Antibody Fv against SecB: mutation notes

The target is SecB, the bacterial preprotein translocase subunit.

Target sequence: MASIGFKTYNFNHISYSKNKELDIENVDTFEVNSDFSAKVAFENEEAYIIMDCQIGNNKPNCPFIINMQLTGVFDIEYENDVEDKNSLKILLTQNAIAILYPYIRSLVSDLTSKANMFDTFIMPVVNVAKMMEENNRIEIVGLDKK

Starting antibody Fv, VH and VL, each numbered sequentially from 1: VH: QVQLQESGPGLVAPSQSLSITCTVSGFSLTENNVNWVRQPPGKGLEWLGMIDYNGVEFYNSALKSRLSISKDNSKSQVFLKMNSLHTDDTARYYCARSESYKLLYWGQGTTVTVSS VL: DIVLTQSPASLSASVGETVTITCRASGNLYILLAWYQQKQGKSPQLLVYYAKFLVDGVPSRFSGSGSGTQYSLKINSLQPDDFGSYYCQHLNLWTTFGGGTKLEIK

Co-folded model of the target and the binder:
């Protein structure tokens, strides 16, 4: 039976900047898009989840651009069979991402609030893992090595 | 077929500006990230910067004050500008498409010589 | 920010030998490391990503390993086509390259 244990996380990169292309005089409402992707890498008894996130873009109706990269480190236990590997894959691509997403969501709120240039941006409560999976934004490496 | 090709001035005088164009084909700049990397003669690779598919720019911190990267999505072109050239800026300049920061597709590079 | 130190800077070896090139990082890369080969007068080519995964078409005599701050590229049974320069890269938004290792025929 596969299991994971959250060990630690690290933000490898955090940035916030105003969008220089913002056309404040001609924009009625702001539009802020988000892009997420994840890399899941297995190595022995550990797994690494690397999440990349960009909030905003350089379009004329977007006020800011945020970039983040977060690494989560998990202890893993599994048996070397197909059922346990499939279970582990689900745990890492869904449960582990769900553990990490609140850190990103909180930081985006803090950055936009502390910048105090525009209204605080609060990311929606969504299943980010499912959204990334449906758009082929999760890359998995290492599990195929048996 | 993915291709990148750099076009630059060849020879430039010190203190002037360098402009290099990367023309791409086989992929869209609205979906892909493009990097600039240089290599001085007989030396190693140095990453200069990247412009991502959203148009956000990232630069090597040591060179940031002299660099500007831009693109024109409709013309499939990415531009590198470097100001205040020194002879140490003599190098082969590459553009390269990345996926998750892996530089899978490279142009052939263009040599720029900074000399009086 | 992250500095990659490659060793050795240059290496001479004969066809058929096995060599190992190392890349040491100033901080934990979390396996986000790639290896490139550059033959004389050519553009670099990606060989290995995430420390140990070979790009399709790369011969199995190449292998990558490592974690944390220490990474290695091993080339078994060197072929004439393997001579050139090798670079490690931190796979990050602010990416960096190691200084390179020049592999020359003895």
């Amino acid at each position: 039976m596969a299991s994971i244990g959250f060990k630690t996380y690290n933000f490898n990169h955090i940035s916030y900047s105003k969008n220089k292309e913002l056309d404040i005089e001609n924009v009625d409402t702001f539009e802020v898009n988000s892009d997420f992707s994840a890399k899941v890498a297995f190595e022995n008894e550990e797994a690494y989840i690397i999440m990349d996130c960009q909030i905003g873009n350089n379009k004329p109706n977007c006020p800011f651009i945020i970039n983040m990269q977060l690494t989560g480190v998990f202890d893993i236990e599994y048996e070397n069979d197909v059922e346990d590997k499939n279970s582990l894959k689900i745990l890492l691509t869904q449960n582990a991402i769900a553990i990490l997403y609140p850190y990103i969501r909180s930081l985006v709120s803090d950055l936009t609030s502390k910048a105090n240039m525009f209204d605080t941006f609060i990311m929606p409560v969504v299943n980010v893992a499912k959204m990334m999976e449906e758009n082929n934004r999760i890359e998995i490496v290492g599990l195929d090595k048996k | 077929q993915v291709q990148l090709q750099e076009s630059g001035p060849g020879l430039v005088a010190p203190s002037q500006s360098l402009s290099i164009t990367c023309t791409v084909s086989g992929f869209s700049l609205t979906e892909n990230n493009v990097n600039w990397v240089r290599q001085p003669p007989g030396k190693g690779l140095e990453w200069l910067g990247m412009i991502d598919y959203n148009g956000v720019e990232f630069y090597n911190s040591a060179l940031k004050s002299r660099l500007s990267i831009s693109k024109d999505n409709s013309k499939s072109q990415v531009f590198l500008k470097m100001n205040s050239l020194h002879t140490d800026d003599t190098a082969r300049y590459y553009c390269a498409r990345s996926e998750s920061y892996k530089l899978l597709y490279w142009g052939q590079g263009t040599t720029v010589t900074v000399s009086s | 920010d992250i500095v990659l130190t490659q060793s050795p800077a240059s290496l001479s070896a004969s066809v058929g030998e096995t060599v190992t090139i190392t890349c040491r990082a100033s901080g934990n890369l979390y396996i986000l490391l790639a290896w490139y080969q550059q033959k004389q007068g050519k553009s670099p080519q990606l060989l290995v990503y995430y420390a140990k995964f070979l790009v399709d078409g790369v011969p199995s005599r190449f292998s990558g390993s490592g974690s944390g701050t220490q990474y290695s590229l091993k080339i078994n049974s060197l072929q004439p086509d393997d001579f050139g320069s090798y670079y490690c890269q931190h796979l990050n938004l602010w990416t960096t390259f190691g200084g390179g290792t020049k592999l020359e025929i003895k």

Structures and outcomes alike are computed, not measured: each effect comes from comparing how a structure prediction model rated the interfaces, and whether any design really binds is unknown.

The first design combined VH Asp52 to Gly with VL Lys52 to Arg. VH Asp52, in CDR-H2, hydrogen-bonded to target Gln54, while VL Lys52, in CDR-L2, only grazed target Phe42 and Glu43. Predicted binding was weaker than in the starting design, which stayed the best design so far. Gly52 made no lasting contact, and Arg52 still only brushed Glu43. The likely reason is the lost hydrogen bond, since glycine has no side chain to replace it, though the two mutations were not separated.

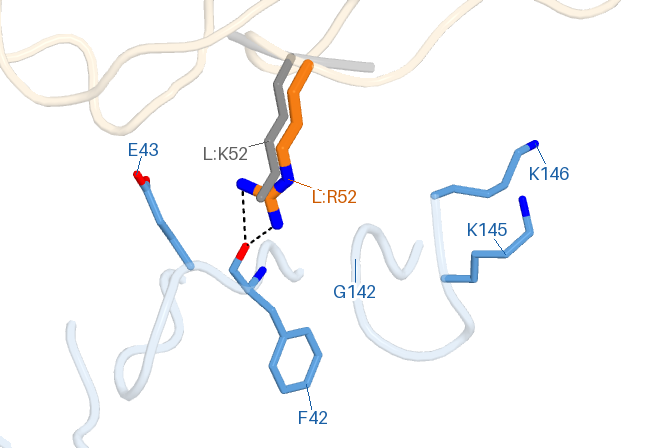
VL Lys52 to Arg, with the old side chain in gray, the new one in orange and target residues Phe42, Glu43, Gly142, Lys145 and Lys146 in blue. Only one of the repeated predictions is pictured each time, with dashes for its possible hydrogen bonds; the text goes by what most predictions agree on, which may be fewer bonds.

The next design carried VL Tyr49 to Val and VL Trp94 to Tyr. Tyr49, a framework residue, lightly touched target Glu139 and Val141; Trp94, in CDR-L3, lay against target His13. The binder was predicted to be about on par with the best design so far, and the mutations were not kept. Val49 lost its light contact, while Tyr94 still covered His13. One aromatic ring probably substitutes well for another there.

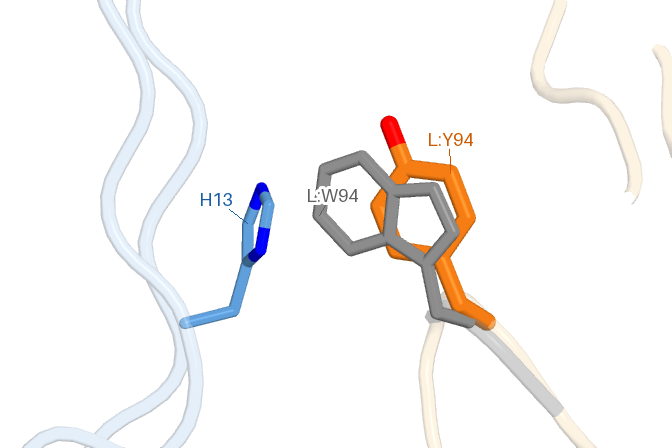
VL Trp94 to Tyr beside target His13.

VL Tyr49 to Leu was then paired with VL Lys52 to Glu. In the best design so far, Tyr49 made its slight contact with target Glu139 and Val141, and Lys52 skimmed Phe42 and Glu43. Contact with the target was expected to persist at much the same strength, and neither mutation was adopted. Leu49 touched nothing consistently, and Glu52 turned to a loose contact with target Lys145. Elsewhere, VL Leu32 gained packing on target Lys39, but VL Leu93 lost its packing on His13; such gains and losses may have roughly cancelled.

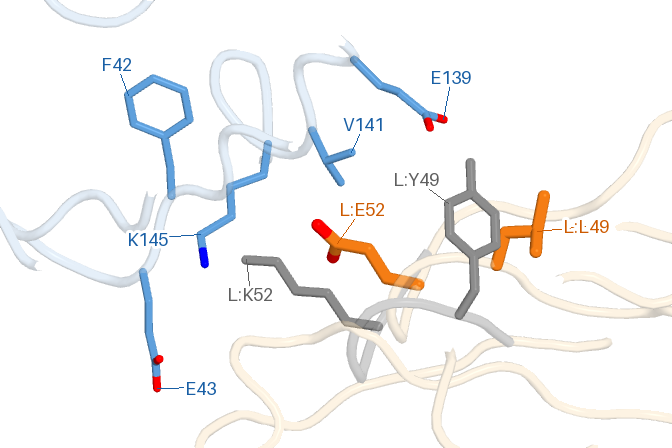
VL Tyr49 to Leu and Lys52 to Glu, with target residues Phe42, Glu43, Glu139, Val141 and Lys145.

Another design joined VH Glu99 to Asp with VL Lys52 to Ser. VH Glu99, in CDR-H3, had no stable target contact, and VL Lys52 made only its light touches on Phe42 and Glu43. Predicted binding improved on the best design so far, so both mutations were carried forward. Ser52 hydrogen-bonded to target Glu43, and its backbone did the same with Lys145. Asp99 sat near target Glu139, an unfavorable pairing of negative charges. The short polar serine may therefore account for more of the gain, but the mutations were not tested apart.

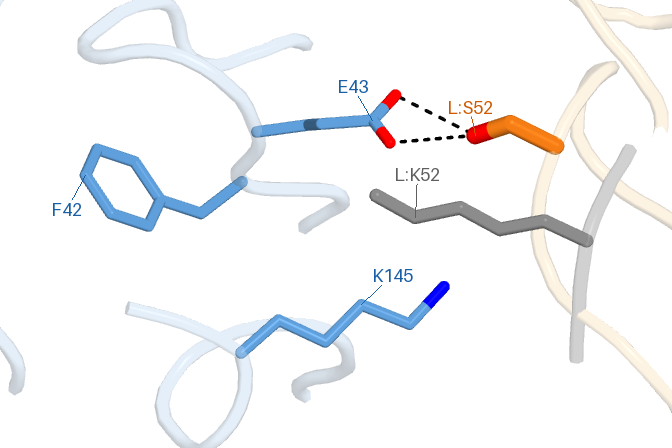
VL Lys52 to Ser, with target residues Phe42, Glu43 and Lys145.

VH Asp52 to His and VH Tyr101 to Gln came next. Asp52 hydrogen-bonded to target Gln54; Tyr101, in CDR-H3, both hydrogen-bonded to and packed against target Asp52. The binder was predicted to be much looser than the best design so far, and the mutations were dropped. The modelled pose was too uncertain to read new contacts from. Losing the tyrosine's aromatic ring may have contributed, but the cause remains open.

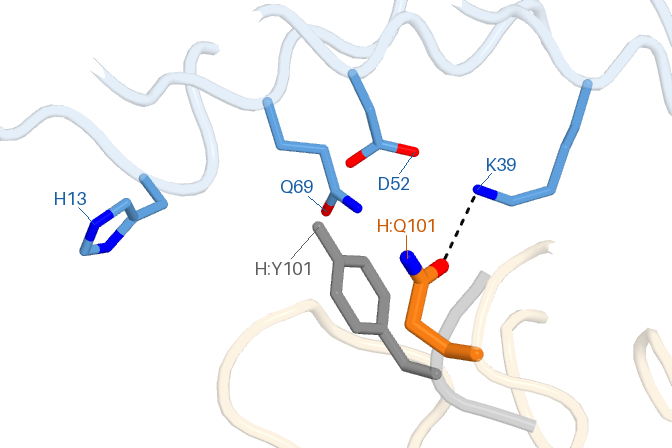
VH Tyr101 to Gln, with target residues His13, Lys39, Asp52 and Gln69.

The following design had VH Val56 to Asn and VL Ile31 to Leu. Val56, in CDR-H2, packed against target Ile65, and Ile31, in CDR-L1, against target Tyr48. Contact with the target was expected to weaken sharply, and neither mutation was kept. Asn56 moved its contact to Gln54, with packing and a hydrogen bond, while VH Asp52 and Asn54 lost their own hydrogen bonds to that residue. Leu31 shifted to Glu43 and Val141. Polar asparagine is probably a poor partner for greasy Ile65.

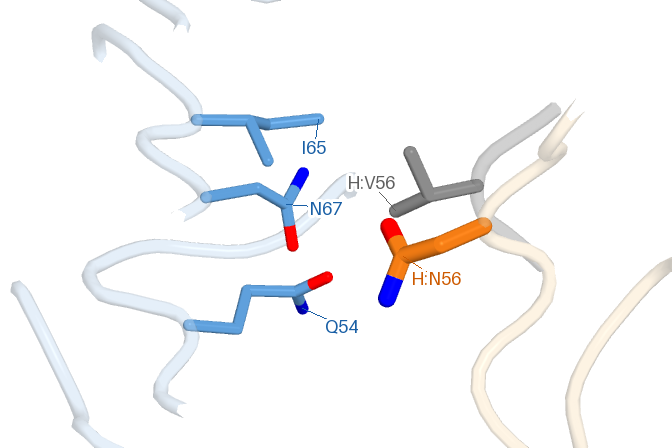
VH Val56 to Asn, with target residues Gln54, Ile65 and Asn67.

VH Val56 to Thr was combined with VL Asn92 to Asp. Val56 again rested on target Ile65, and Asn92, in CDR-L3, hydrogen-bonded to target His13. Predicted binding was far weaker than in the best design so far, which was left unchanged. Thr56 hydrogen-bonded to Gln54 instead of covering Ile65, and Asp92 made only passing contact with His13 and Gln69. Losing the hydrophobic contact at Ile65 is a plausible part of the cause.

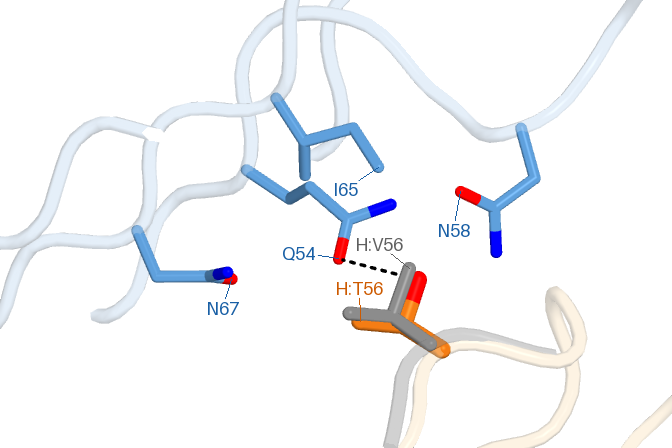
VH Val56 to Thr, with target residues Gln54, Asn58, Ile65 and Asn67.

VH Tyr53 to Arg and VL Leu91 to Phe were tried together. Tyr53, in CDR-H2, hydrogen-bonded to and packed against target Asp35; Leu91 barely met target Gln69. The binder was predicted to be roughly on par with the best design so far, and the mutations were left out. Arg53 formed a salt bridge with Asp35 but also sat near target Arg137, while Phe91 found no stable contact. The attraction to Asp35 may have been offset by repulsion from Arg137.

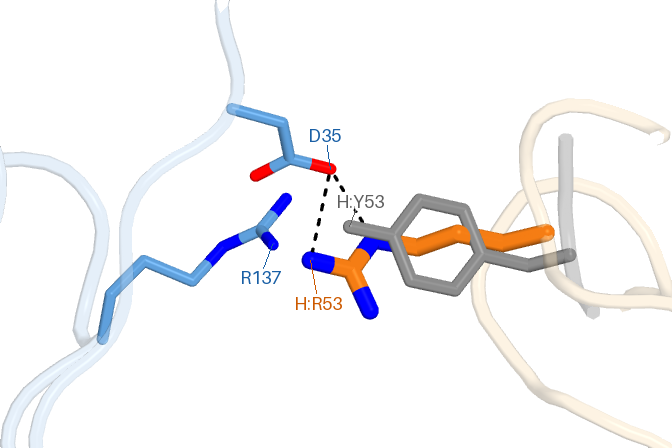
VH Tyr53 to Arg, with target residues Asp35 and Arg137.

VL Tyr30 to Leu was paired with VL Leu93 to Ile. Tyr30, in CDR-L1, packed against target Asn10, Tyr48, Thr71 and Val73, and Leu93 against His13 and Asn67. Contact with the target was expected to strengthen, and both mutations were carried forward. Both new residues kept the same partners as the old ones. Elsewhere, VH Tyr53 gained a hydrogen bond to Arg137 and VL Tyr50 gained packing on Ile50. Leucine evidently fills the Tyr30 site in the model, but the contacts there do not explain the gain.

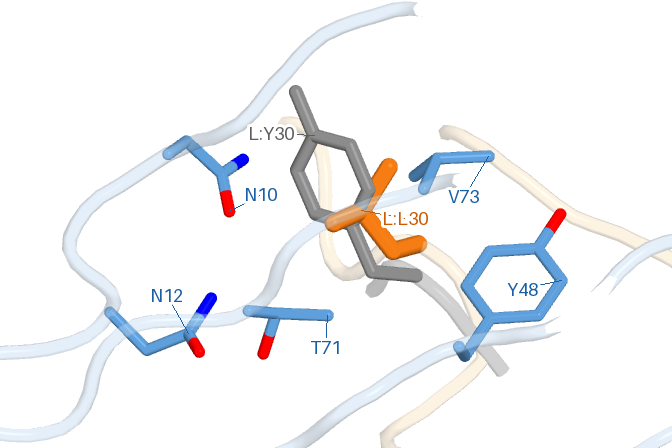
VL Tyr30 to Leu, with target residues Asn10, Asn12, Tyr48, Thr71 and Val73.

A triple mutant carried VH Tyr53 to Phe, VH Asn54 to Trp and VL Ile31 to Leu. Tyr53 hydrogen-bonded to target Asp35 and Arg137 and packed against Asp35, Asn54 hydrogen-bonded to Asp35 and Gln54, and Ile31 lay on Tyr48. Predicted binding was much weaker than in the best design so far, and none of the three was kept. The pose was again too unsure to show new contacts. Phenylalanine lacks tyrosine's hydroxyl and so cannot make those side-chain hydrogen bonds, which may be one factor among several.

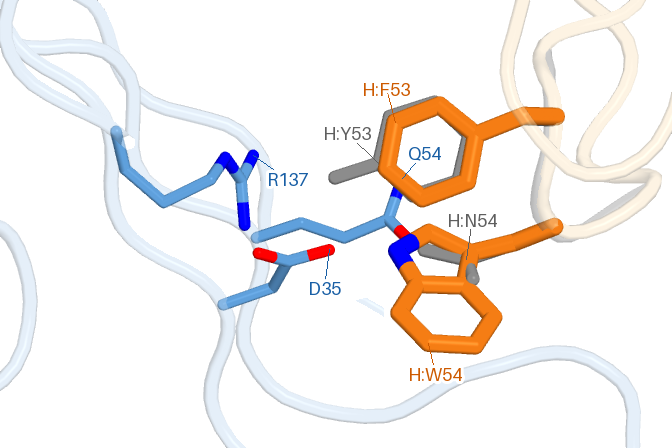
VH Tyr53 to Phe and Asn54 to Trp, laid onto the earlier design's pose, with target residues Asp35, Gln54 and Arg137.

Another triple mutant had VH Asp52 to Asn, VH Asn54 to Tyr and VL Ile93 to Leu, the last restoring the starting residue. Asp52 hydrogen-bonded to target Gln54, Asn54 to Asp35 and Gln54, and Ile93 packed against His13 and Asn67. The binder was predicted to be tighter than the best design so far, and all three mutations were carried forward. Asn52 kept its hydrogen bond and Leu93 its packing, while Tyr54 both hydrogen-bonded to and packed against Asp35. The larger aromatic side chain at 54 may have helped, though the mutations were not separated.

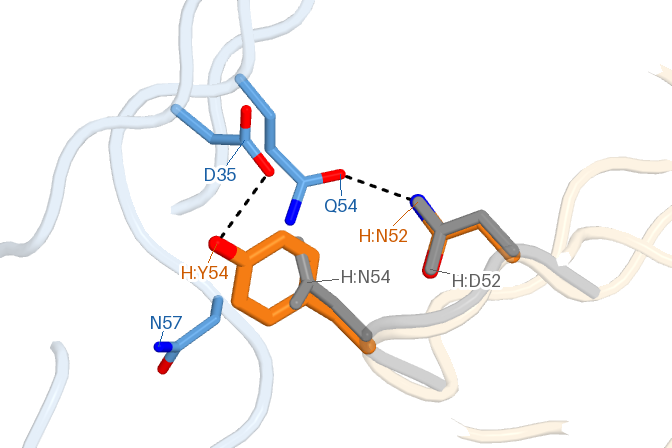
VH Asp52 to Asn and Asn54 to Tyr, with target residues Asp35, Gln54 and Asn57.

VH Tyr54 to Asn, VL Leu30 to Tyr and VL Ser52 to Lys put three starting residues back. Tyr54 held target Asp35 by packing and a hydrogen bond, Leu30 covered Asn10, Tyr48, Thr71 and Val73, and Ser52 hydrogen-bonded to Glu43. Contact with the target was expected to weaken greatly, so the reversions were rejected. Asn54 and Lys52 made only faint contacts, and Tyr30 kept packing on Thr71 alone, with a hydrogen bond to Asn10. The combined loss of contacts probably explains the result, without showing which reversion cost most.

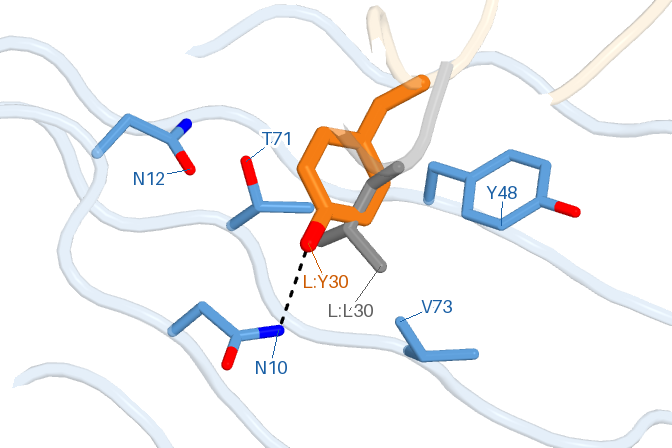
VL Leu30 to Tyr, with target residues Asn10, Asn12, Tyr48, Thr71 and Val73.

VH Tyr54 to Asn and VL Ser52 to Lys were also tested with VH Asp99 to Tyr. Tyr54 held Asp35 and Ser52 hydrogen-bonded to Glu43, as before, while Asp99 now formed a salt bridge with target Lys39, though still near Glu139. Predicted binding was far weaker than in the best design so far, which stood. Only the backbone of Asn54 made a hydrogen bond, to Asn58; Tyr99 packed against Lys39 and Glu139, and Lys52 against Glu43. Losing the charge pair with Lys39 and the hold on Asp35 may both have mattered.

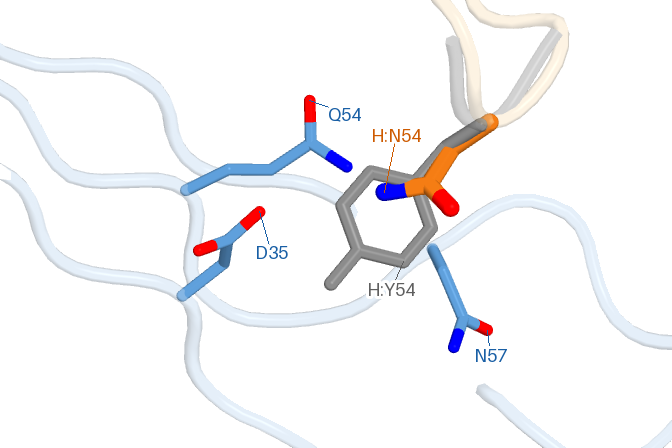
VH Tyr54 to Asn, with target residues Asp35, Gln54 and Asn57.

VL Ile31 to Lys was joined with VL Tyr49 to Met. Ile31 packed against target Tyr48, and Tyr49 lightly touched Val141. The binder was predicted to be much looser than the best design so far, and the pair was discarded. Lys31 gained a salt bridge with Glu43 while still covering Tyr48, and Met49 kept its faint contact. However, VH Tyr53 lost its hydrogen bond to Arg137 and VH Tyr54 its bond to Asp35. The new charge pair probably did not compensate for those losses.

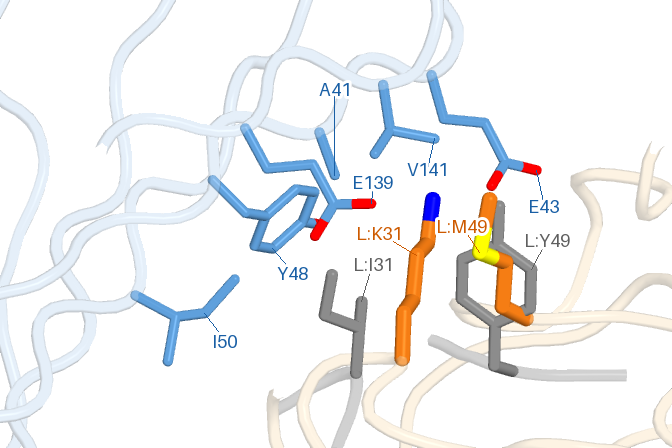
VL Ile31 to Lys and Tyr49 to Met, with target residues Ala41, Glu43, Tyr48, Ile50, Glu139 and Val141.

VH Tyr54 to Lys, VH Val56 to Leu and VL Asn92 to Gln were combined. Tyr54 bonded to and packed on Asp35, Val56 packed on Asn58 and Ile65, and Asn92 hydrogen-bonded to target Asn12 and His13. Contact with the target was expected to weaken severely, and none of the mutations was kept. Lys54 formed a salt bridge with Asp35 and Leu56 kept its partners, but Gln92 only grazed Asn12, His13 and Gln69. The lost Asn92 hydrogen bonds are one plausible cause.

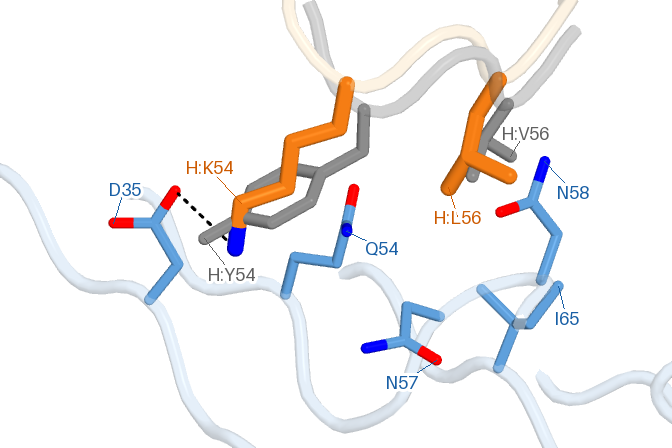
VH Tyr54 to Lys and Val56 to Leu, with target residues Asp35, Gln54, Asn57, Asn58 and Ile65.

The overall best was therefore the design that introduced VH Asn52 and Tyr54, on top of VH Asp99, VL Leu30 and VL Ser52. It was predicted to be far better than the starting design.

Final sequence, VH and VL: VH: QVQLQESGPGLVAPSQSLSITCTVSGFSLTENNVNWVRQPPGKGLEWLGMINYYGVEFYNSALKSRLSISKDNSKSQVFLKMNSLHTDDTARYYCARSDSYKLLYWGQGTTVTVSS VL: DIVLTQSPASLSASVGETVTITCRASGNLLILLAWYQQKQGKSPQLLVYYASFLVDGVPSRFSGSGSGTQYSLKINSLQPDDFGSYYCQHLNLWTTFGGGTKLEIK

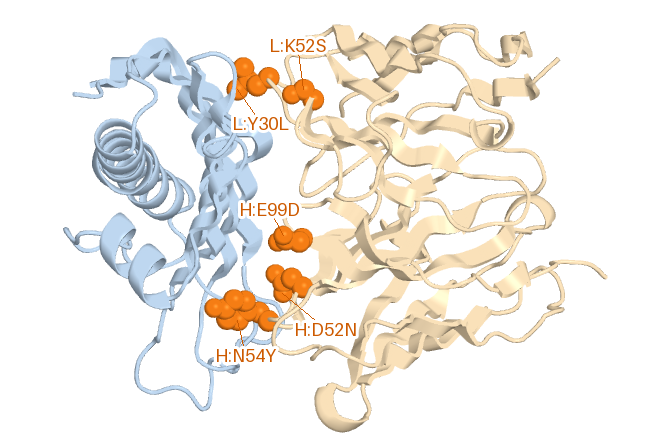
The whole final complex, with the target in pale blue, the binder in pale orange and the side chains that differ from the start as orange spheres.

The predictions favor a binder that meets SecB with polar and aromatic VH loops and a largely hydrophobic VL surface. At VH 52, a short side chain that hydrogen-bonds to target Gln54 (Asp or Asn) is favored over Gly or His. Tyrosines at VH 53 and 54 suit Asp35, with 53 also reaching Arg137; Arg was tolerated at 53, while Asn, Lys and Trp at 54 appeared only in much weaker combinations. VH Val56 should stay: Asn and Thr gave up Ile65, and even Leu, which kept it, came in a failing group. VH Asp99 can pair with Lys39, and VH Tyr101 is best left alone. On VL, the predictions favor Leu at 30, Ile at 31, Ser at 52 near Glu43, and Asn at 92 near Asn12 and His13. Leu or Ile serves at 93, and an aromatic at 94. Avoid trading a well-packed hydrophobic residue for a new polar contact, or assuming that an added salt bridge will pay for contacts lost elsewhere. Most of these mutations were tested in company, so the lessons for single positions remain tentative.